The binder covered a surface of a Pseudomonadota glucuronosyltransferase that ran from a group of loops and short helices, across a patch of exposed methionine, isoleucine and tryptophan, to a helix near the end of the chain. Structures and binding effects were all computed, not measured, and these predictions may be mistaken.

Target sequence: MKVFLTVGSMLPFPRLVRAVDAWAARTPQAEVFAQIGDGAETPQNFSSSPMLTPKSYRQHFAEADLVVSHVGMGTVITAAELDRPLLLLPRRPDLGEVTSGHQLATAQWLRDKPGITIAEEAAQLVSLLDAGAWRAGRIDVASHARTDLLQAVRQFIHSS

Starting sequence of the 90-residue minibinder: GKEVYIWEEREYGTTYIVAQIGPALVVIEIGDDLIIRIFSDNITVEDILEVIKQLENDPEFRKILKNLKDIEFLSDGDREIIVIRADDDN

Modelled complex:
């Protein structure tokens, strides 16, 4: 099973990477590659890079059976485009991982979506990995644009 | 009106403006084109216009709006999106 672990940005996410590293140590059938951010602690049980090119990032994403990441909308949109299931852990401001609660708010919105599984804690994420218990299905990240919305946006833009 | 929270996320060469409008999420992807994705059946015209109005105070977004002349719909499999294209530079 191929797993792509990404922290989504240059900002390290040690709580996530350590959890996946511990899981990989006892899961020899898992093939993990990780993008871990700048200056991050190197995991012991899989190959990693601080940063990837945009092309390499999308290639790892497309080849993975599962993508494990933070709760970023760019990650969600990329997974939807490439039809890859997501297992996500939100960064927390009370742990000093981010300055705002935006990922926690996004997680609430995403929690019932097909193809998206959100762990509230690192231990829960590891339990989901052990059980293979992430949601299948196509990620539906876009509603269609209705004619009335498009006309209103068009009118607003032209009046500006 | 609904409370609107707007923030920016950058992931791998792409900028995303994320707007949370009550239970709805709108994501504006900025690259060569501007793509608006809407993640709720309950979003209204007024909600979208409020997001765009708040973004008008952003100089970068205002430059994008100034150059736009056409709006195209693109289907991406089972999805429709709004694509807003910049005009030629004069």
């Amino acid at each position: 099973m191929k797993v792509f672990l990404t922290v989504g940005s240059m900002l390290p996410f040690p709580r996530l990477v350590r959890a996946v590293d511990a899981w990989a140590a006892r899961t020899p059938q898992a093939e993990v590659f990780a993008q871990i951010g700048d200056g991050a602690e190197t995991p012991q049980n899989f190959s990693s890079s601080p940063m990837l090119t945009p092309k390499s990032y999308r290639q790892h994403f497309a080849e993975a059976d599962l993508v494990v990441s933070h709760v970023g909308m760019g990650t969600v949109i990329t997974a939807a485009e490439l039809d890859r299931p997501l297992l996500l852990l939100p960064r927390r401001p009370d742990l000093g991982e981010v300055t705002s609660g935006h990922q926690l708010a996004t997680a609430q919105w995403l929690r019932d979506k097909p193809g998206i599984t959100i762990a509230e804690e690192a231990a829960q994420l590891v339990s989901l990995l052990d059980a293979g218990a992430w949601r299948a299905g196509r990620i539906d990240v876009a509603s269609h644009a209705r004619t009335d919305l498009l006309q209103a946006v068009r009118q607003f833009i032209h009046s500006s | 009106g609904k409370e609107v929270y707007i923030w920016e996320e950058r992931e791998y060469g792409t900028t995303y403006i994320v707007a949370q409008i009550g239970p709805a999420l709108v994501v504006i992807e900025i690259g060569d084109d501007l793509i608006i994705r809407i993640f709720s059946d309950n979003i209204t015209v007024e909600d979208i216009l409020e997001v765009i109005k708040q973004l008008e105070n952003d100089p970068e977004f205002r430059k994008i709006l100034k150059n736009l002349k056409d709006i195209e719909f693109l289907s991406d499999g089972d999805r429709e999106i709004i694509v807003i294209r910049a005009d030629d530079d004069n």

At the outset, the binder's sheet lay over target M73, I77 and W109, while its first helix met target L149, A152, V153 and F156. Each step mutated the current lead, the best design so far, and was compared with it.

The first step, V45I+E80Q, was predicted to be tolerated, and the starting design remained the current lead. In the binder's first helix, isoleucine lay against target D148, L149 and A152 just as valine had. On strand 6, glutamine rested on target A145, which glutamate had only grazed. The extra methyl group and the lost charge together made little difference.

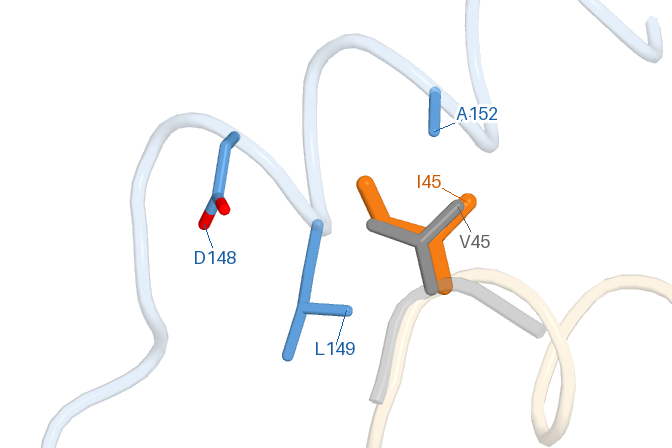
V45I is shown with target D148, L149 and A152, with the old side chain gray, the new one orange and target residues blue, as in all close-ups. Throughout, dashed lines are the polar contacts of just the one model drawn; the text follows the consensus of the predictions, so the two can differ.

E11S left the score essentially level and was not kept. The strand 1 glutamate had hydrogen-bonded to target H70 and T75, whereas the short serine only brushed target G8 and Y57. Binder E9 and Y12 found new packing, which may have compensated.

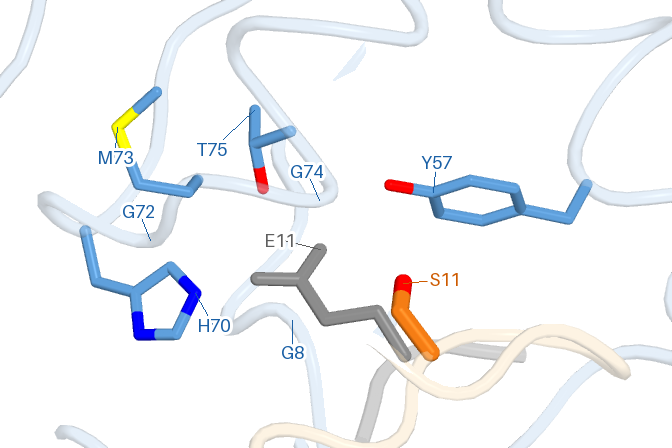
E11S is shown with target residues including H70, G74 and T75.

The calculation favored L25M+T44S+I48L, which became the current lead. On strand 3, methionine kept leucine's contacts with target M73 and W109, and loop position 44 stayed marginal. In the first helix, L48 reached target V153 as well as L149. A closer hydrophobic fit was a plausible cause, though no single mutation could be credited.

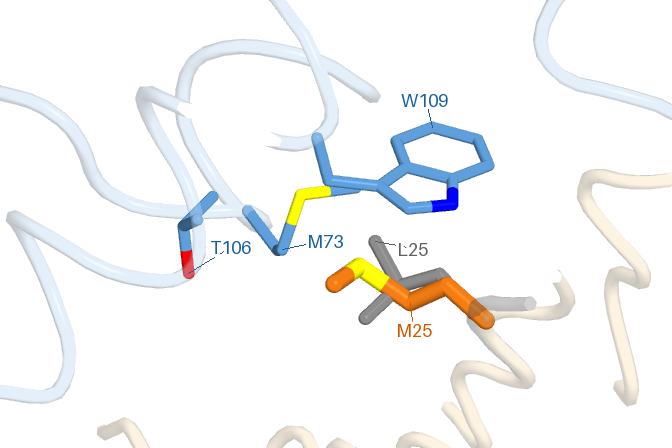
L25M is shown with target M73, T106 and W109.

R37K+E46D was neutral by the score, so the current lead stood. Arginine on strand 4 had lain against target I77 and formed a salt bridge with target E81. Lysine kept the charge but made no lasting contact, and helix position 46 made none in either form. The salt bridge seemed dispensable in this design.

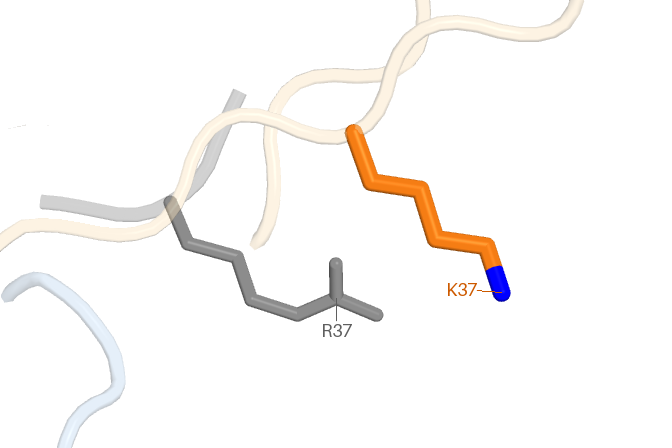
R37K is shown with the old binder laid onto the new pose and no target residue near enough to draw.

F39Q+D41L+V45A was predicted to be damaging and was dropped. The strand 4 phenylalanine had covered target M73, W109 and V141, while glutamine met only target I77. Alanine at 45 largely withdrew from the target helix. Loop residue L41 gained target W109, but that apparently did not make up for the hydrophobic packing lost.

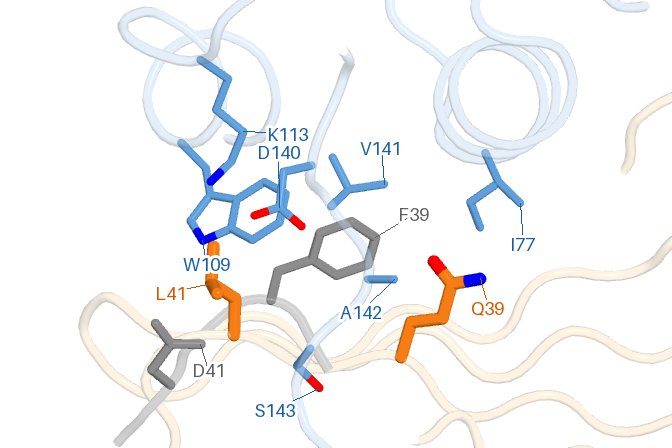
F39Q and D41L are shown with target residues including I77, W109 and V141, the old binder laid onto the new pose.

D58Y+S75E was superior by the score and was carried forward. Neither the loop position 58 nor the strand 5 position 75 touched the target steadily, before or after. The only new feature was a potential repulsion between binder D76 and target E81, so the contacts did not explain the gain.

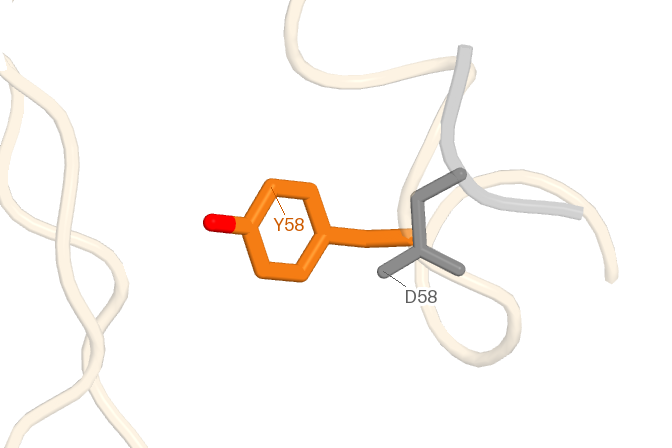
D58Y is shown with no target residue near enough to draw.

The calculation strongly disfavored E11K+F39Q+L49F, and it was discarded. The complex could not be placed reliably, leaving the new contacts unknown. The mutations reversed the charge beside target H70 and T75, removed the ring from target M73 and W109, and enlarged a helix residue facing target A152 and F156. Any of these could have contributed, although F39Q had now appeared in two inferior designs.

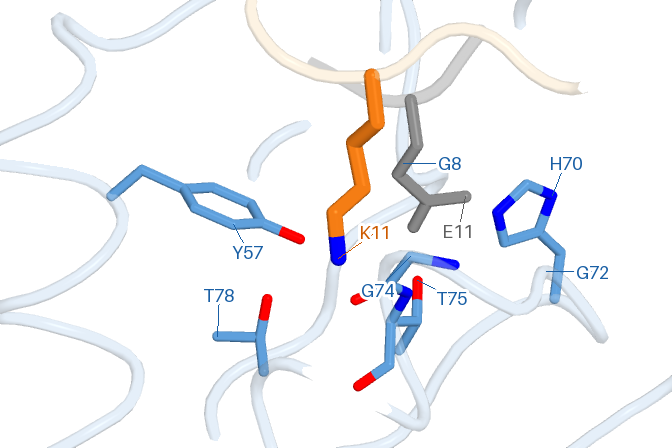
E11K is shown with target residues including H70 and T75, the variant laid onto the earlier design's pose.

V27I+L48A+E80P was predicted to be tolerated but did not replace the current lead. On strand 3, isoleucine kept target M73 and exchanged I77 for W109, while P80 still lay on target A145. Alanine at 48 gave up target V153 and most of its contact with L149. Either that packing mattered little, or a new salt bridge from binder D41 to target K113 helped offset its loss.

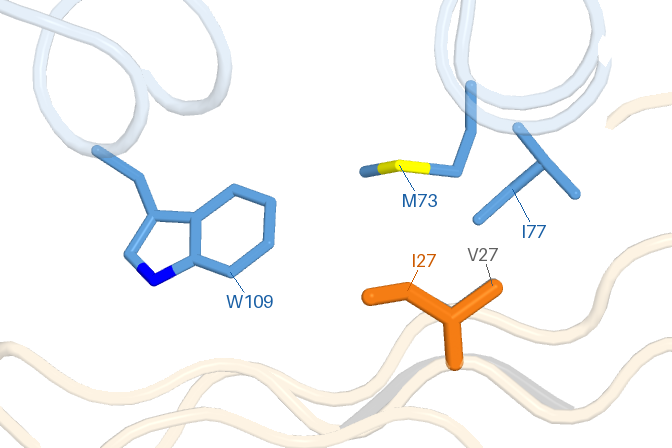
V27I is shown with target M73, I77 and W109.

F73L alone was predicted to be highly advantageous and became the current lead. In the preceding design, this strand 5 phenylalanine had rested on target L150; leucine lay against target A145 and R146 instead. Binder I38 gained a backbone-to-backbone hydrogen bond with target H144 and packing on A145, and binder R37 reached target S143. The smaller side chain probably let the sheet settle against this target loop, where backbones could pair.

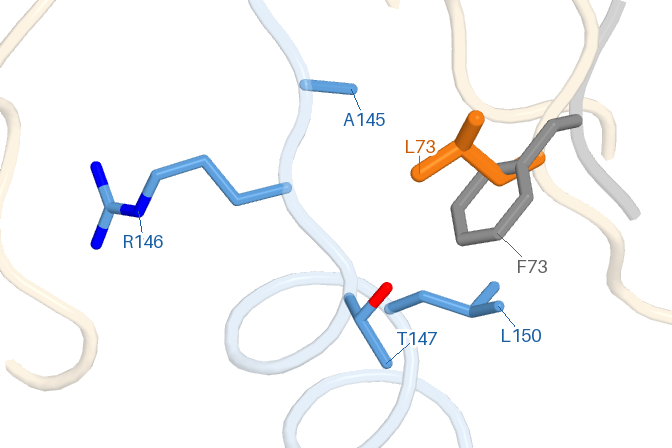
F73L is shown with target A145, R146, T147 and L150.

G77V proved far inferior by the score and was rejected. Neither loop residue made steady contact with the target, yet binder I38 lost its bond to target H144 and its packing on A145, pairing with S143 instead. Glycine allows backbone angles that valine resists, so a strained turn may have shifted the sheet.

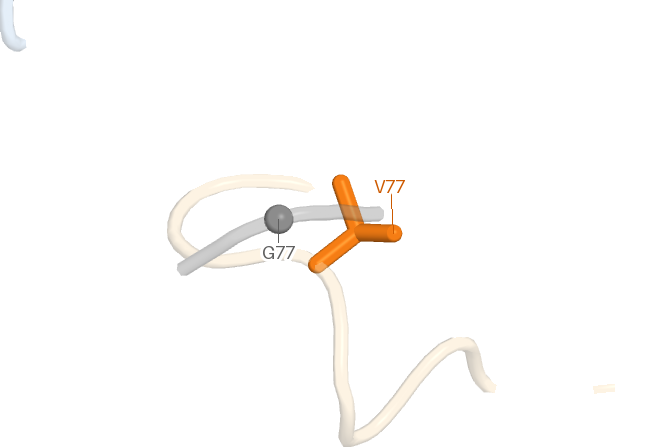
G77V is shown with no target residue near enough to draw.

I52Y+I71E+R79N was predicted to be severely damaging, and the current lead was retained. Tyrosine in the first helix added target V153 to the existing F156 contact, but the binder's pose shifted. On strand 5, I71 had packed against target R154 and I157, with a backbone hydrogen bond to R154. On strand 6, R79 had bonded to the backbone of target A80 and lain against A142. Neither replacement held any contact, and these losses likely outweighed the added packing.

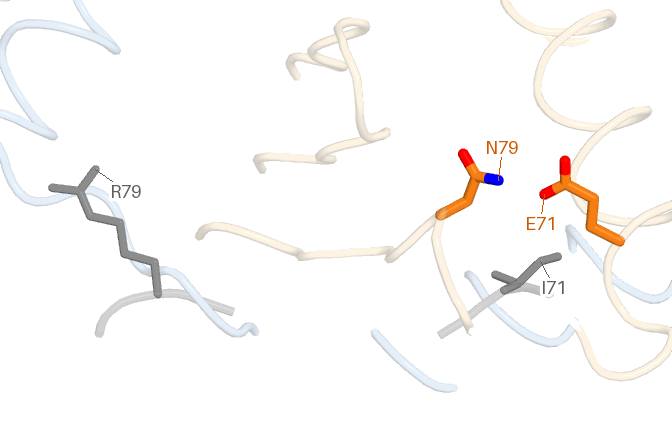
R79N and I71E are shown with the old binder laid onto the new pose and no target residue near enough to draw.

E11D+L49R+I84V was disfavored by the calculation and set aside. The shorter aspartate lost the hydrogen bonds to target H70 and T75, and strand 6 position 84 stayed peripheral. Arginine at 49 traded packing on target A152 and F156 for a hydrogen bond to target Q155, while binder V45 and L48 also lost helix contacts. Since E11S had been tolerated earlier, the loosened helix packing was the likelier cause.

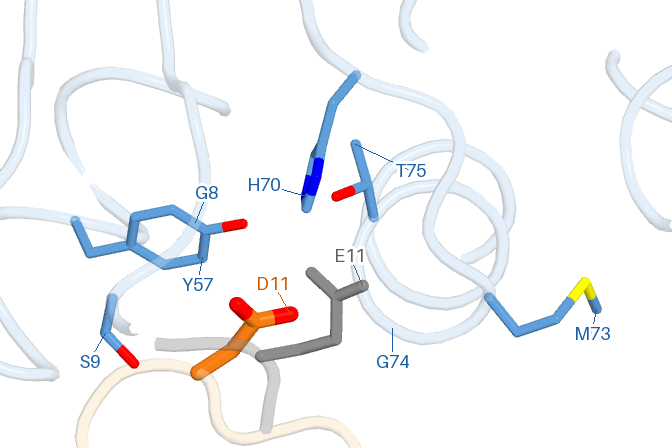
E11D is shown with target residues including H70, G74 and T75.

For I81G, the score was far inferior, and the mutation was not kept. The strand 6 isoleucine had only skimmed target S143 and A145, but without it binder I38 and F39 lost packing on that same loop. Glycine is a poor strand former and leaves a gap, so I81 probably supported the residues that did make contact.

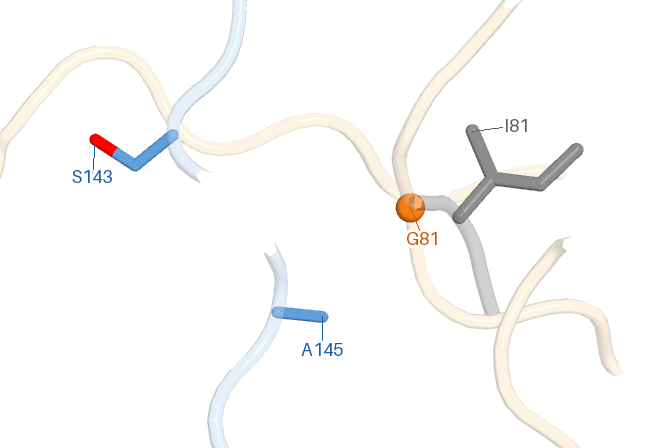
I81G is shown with target S143 and A145.

N42W+L49Y+I71T was strongly disfavored and left the current lead in place. The loop tryptophan gained packing on target R146, but Y49 scarcely reached target A152 and F156, and T71 lost target R154 and I157. Binder I38 also lost its bonds to target S143 and H144. Both polar replacements of I71 had now lost its contacts, suggesting a need for a hydrophobic side chain, though neither was tested alone.

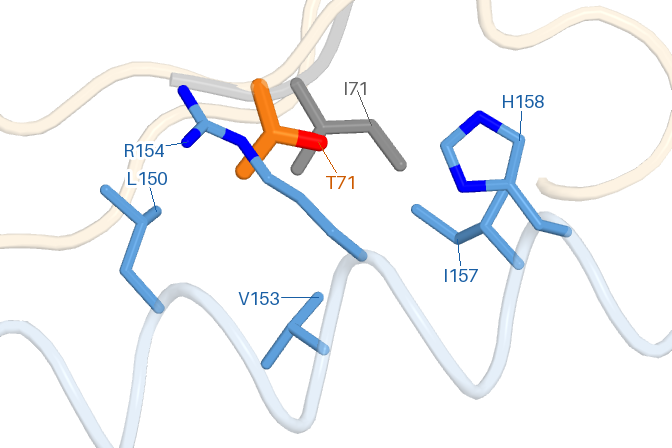
I71T is shown with target residues including R154 and I157.

The prediction for I82Q+V83S was severe damage, and the pair was abandoned. On strand 6, I82 had nestled among target A145, L149 and L150, whereas glutamine only grazed target R146. Position 83 had no lasting contact either way. A polar amide was presumably a poor match for this hydrophobic niche, although serine might also have weakened the strand.

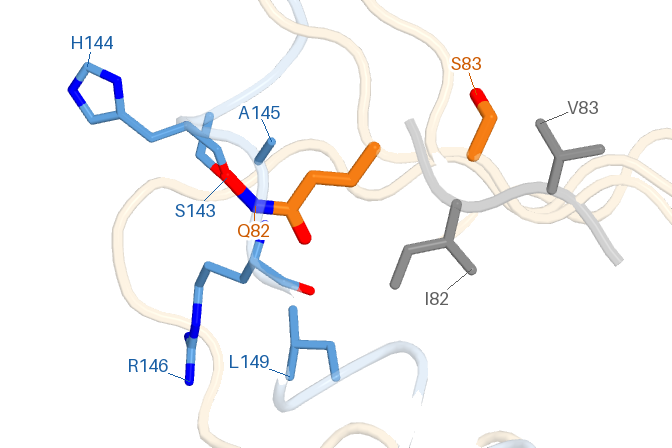
I82Q and V83S are shown with target S143 to R146 and L149, the old binder laid onto the new pose.

V18M+M25I+S40Y was inferior by the score and was not adopted. Methionine on strand 2 still met target M73, and loop position 40 still only brushed target H144. Branched I25 kept target W109 but lost M73, while binder P23 lost its backbone hydrogen bond to W109. The sheet may have fitted less well, though similar losses had been tolerated with R37K+E46D.

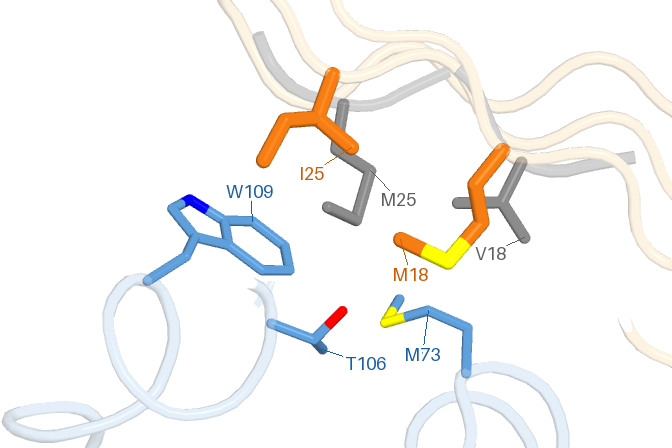
M25I and V18M are shown with target M73, T106 and W109.

The calculation heavily disfavored V51A+I82Q, which was also dropped. Helix position 51 stayed clear of the target, and Q82 again lost target A145, L149 and L150. A large decline with two different partners pointed to I82Q as the probable cause.

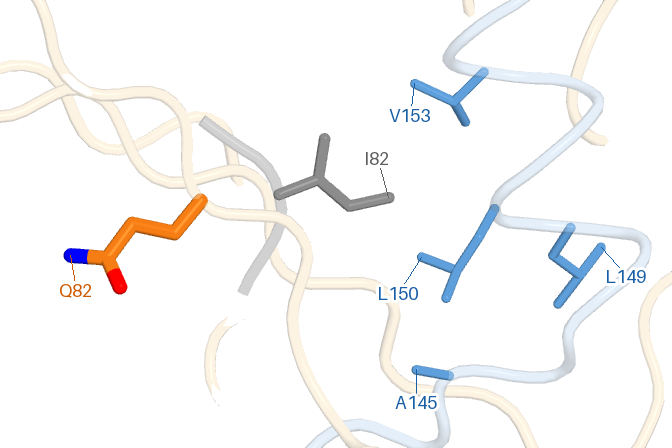
I82Q is shown with target A145, L149, L150 and V153.

W7S+M25Y was predicted to be damaging, so the current lead was unchanged. Serine on strand 1 kept tryptophan's contact with target H102 and added a hydrogen bond to it. Y25 touched target W109 but no longer M73, and binder F39 lost target M73 and I77. The bulky ring may have crowded this patch, although the loss of W7 could also have mattered.

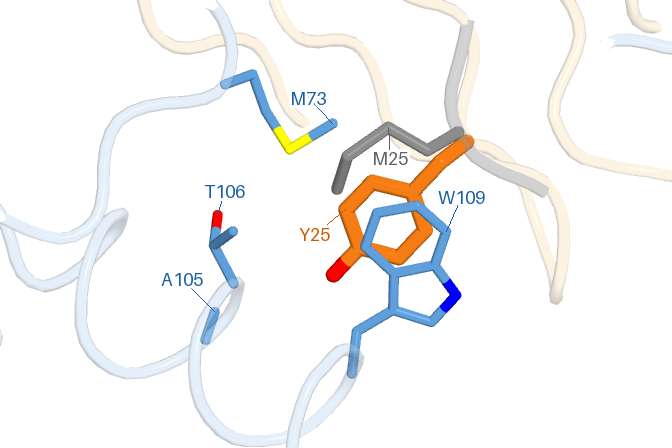
M25Y is shown with target M73, A105, T106 and W109.

The best design overall carried L25M+T44S+I48L+D58Y+F73L+S75E. It was far superior to the start by the score, and its interface was predicted with confidence.

Final sequence: GKEVYIWEEREYGTTYIVAQIGPAMVVIEIGDDLIIRIFSDNISVEDLLEVIKQLENYPEFRKILKNLKDIELLEDGDREIIVIRADDDN

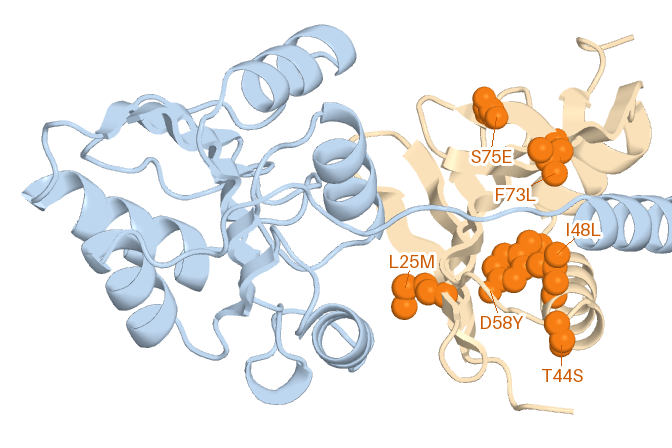
The whole final complex is shown with the target pale blue, the binder pale orange and side chains that differ from the start as orange spheres.

For this target, the predictions favored a binder sheet seated closely against the loop from target S143 to R146, with backbone hydrogen bonds from binder I38 and E80. Leucine in place of phenylalanine at binder 73 gave the clearest gain. Binder G77 and I81 appeared to support that arrangement, and valine at 77 or glycine at 81 was strongly disfavored despite little direct contact.

On either side, the predictions favored hydrophobic side chains: binder I82 against target A145, L149 and L150, I71 against target R154 and I157, and V45 and L49 along the target helix. Over target M73 and W109, they favored an aromatic ring at binder 39 and an unbranched methionine at 25. Most of this evidence came from combined mutations, and it argued against polar replacements at binder 39, 71 and 82 and larger residues at 49. The side-chain hydrogen bonds of binder E11 and the salt bridge of R37 looked more expendable, at least before F73L, while new contacts did not rescue designs that lost the main hydrophobic packing.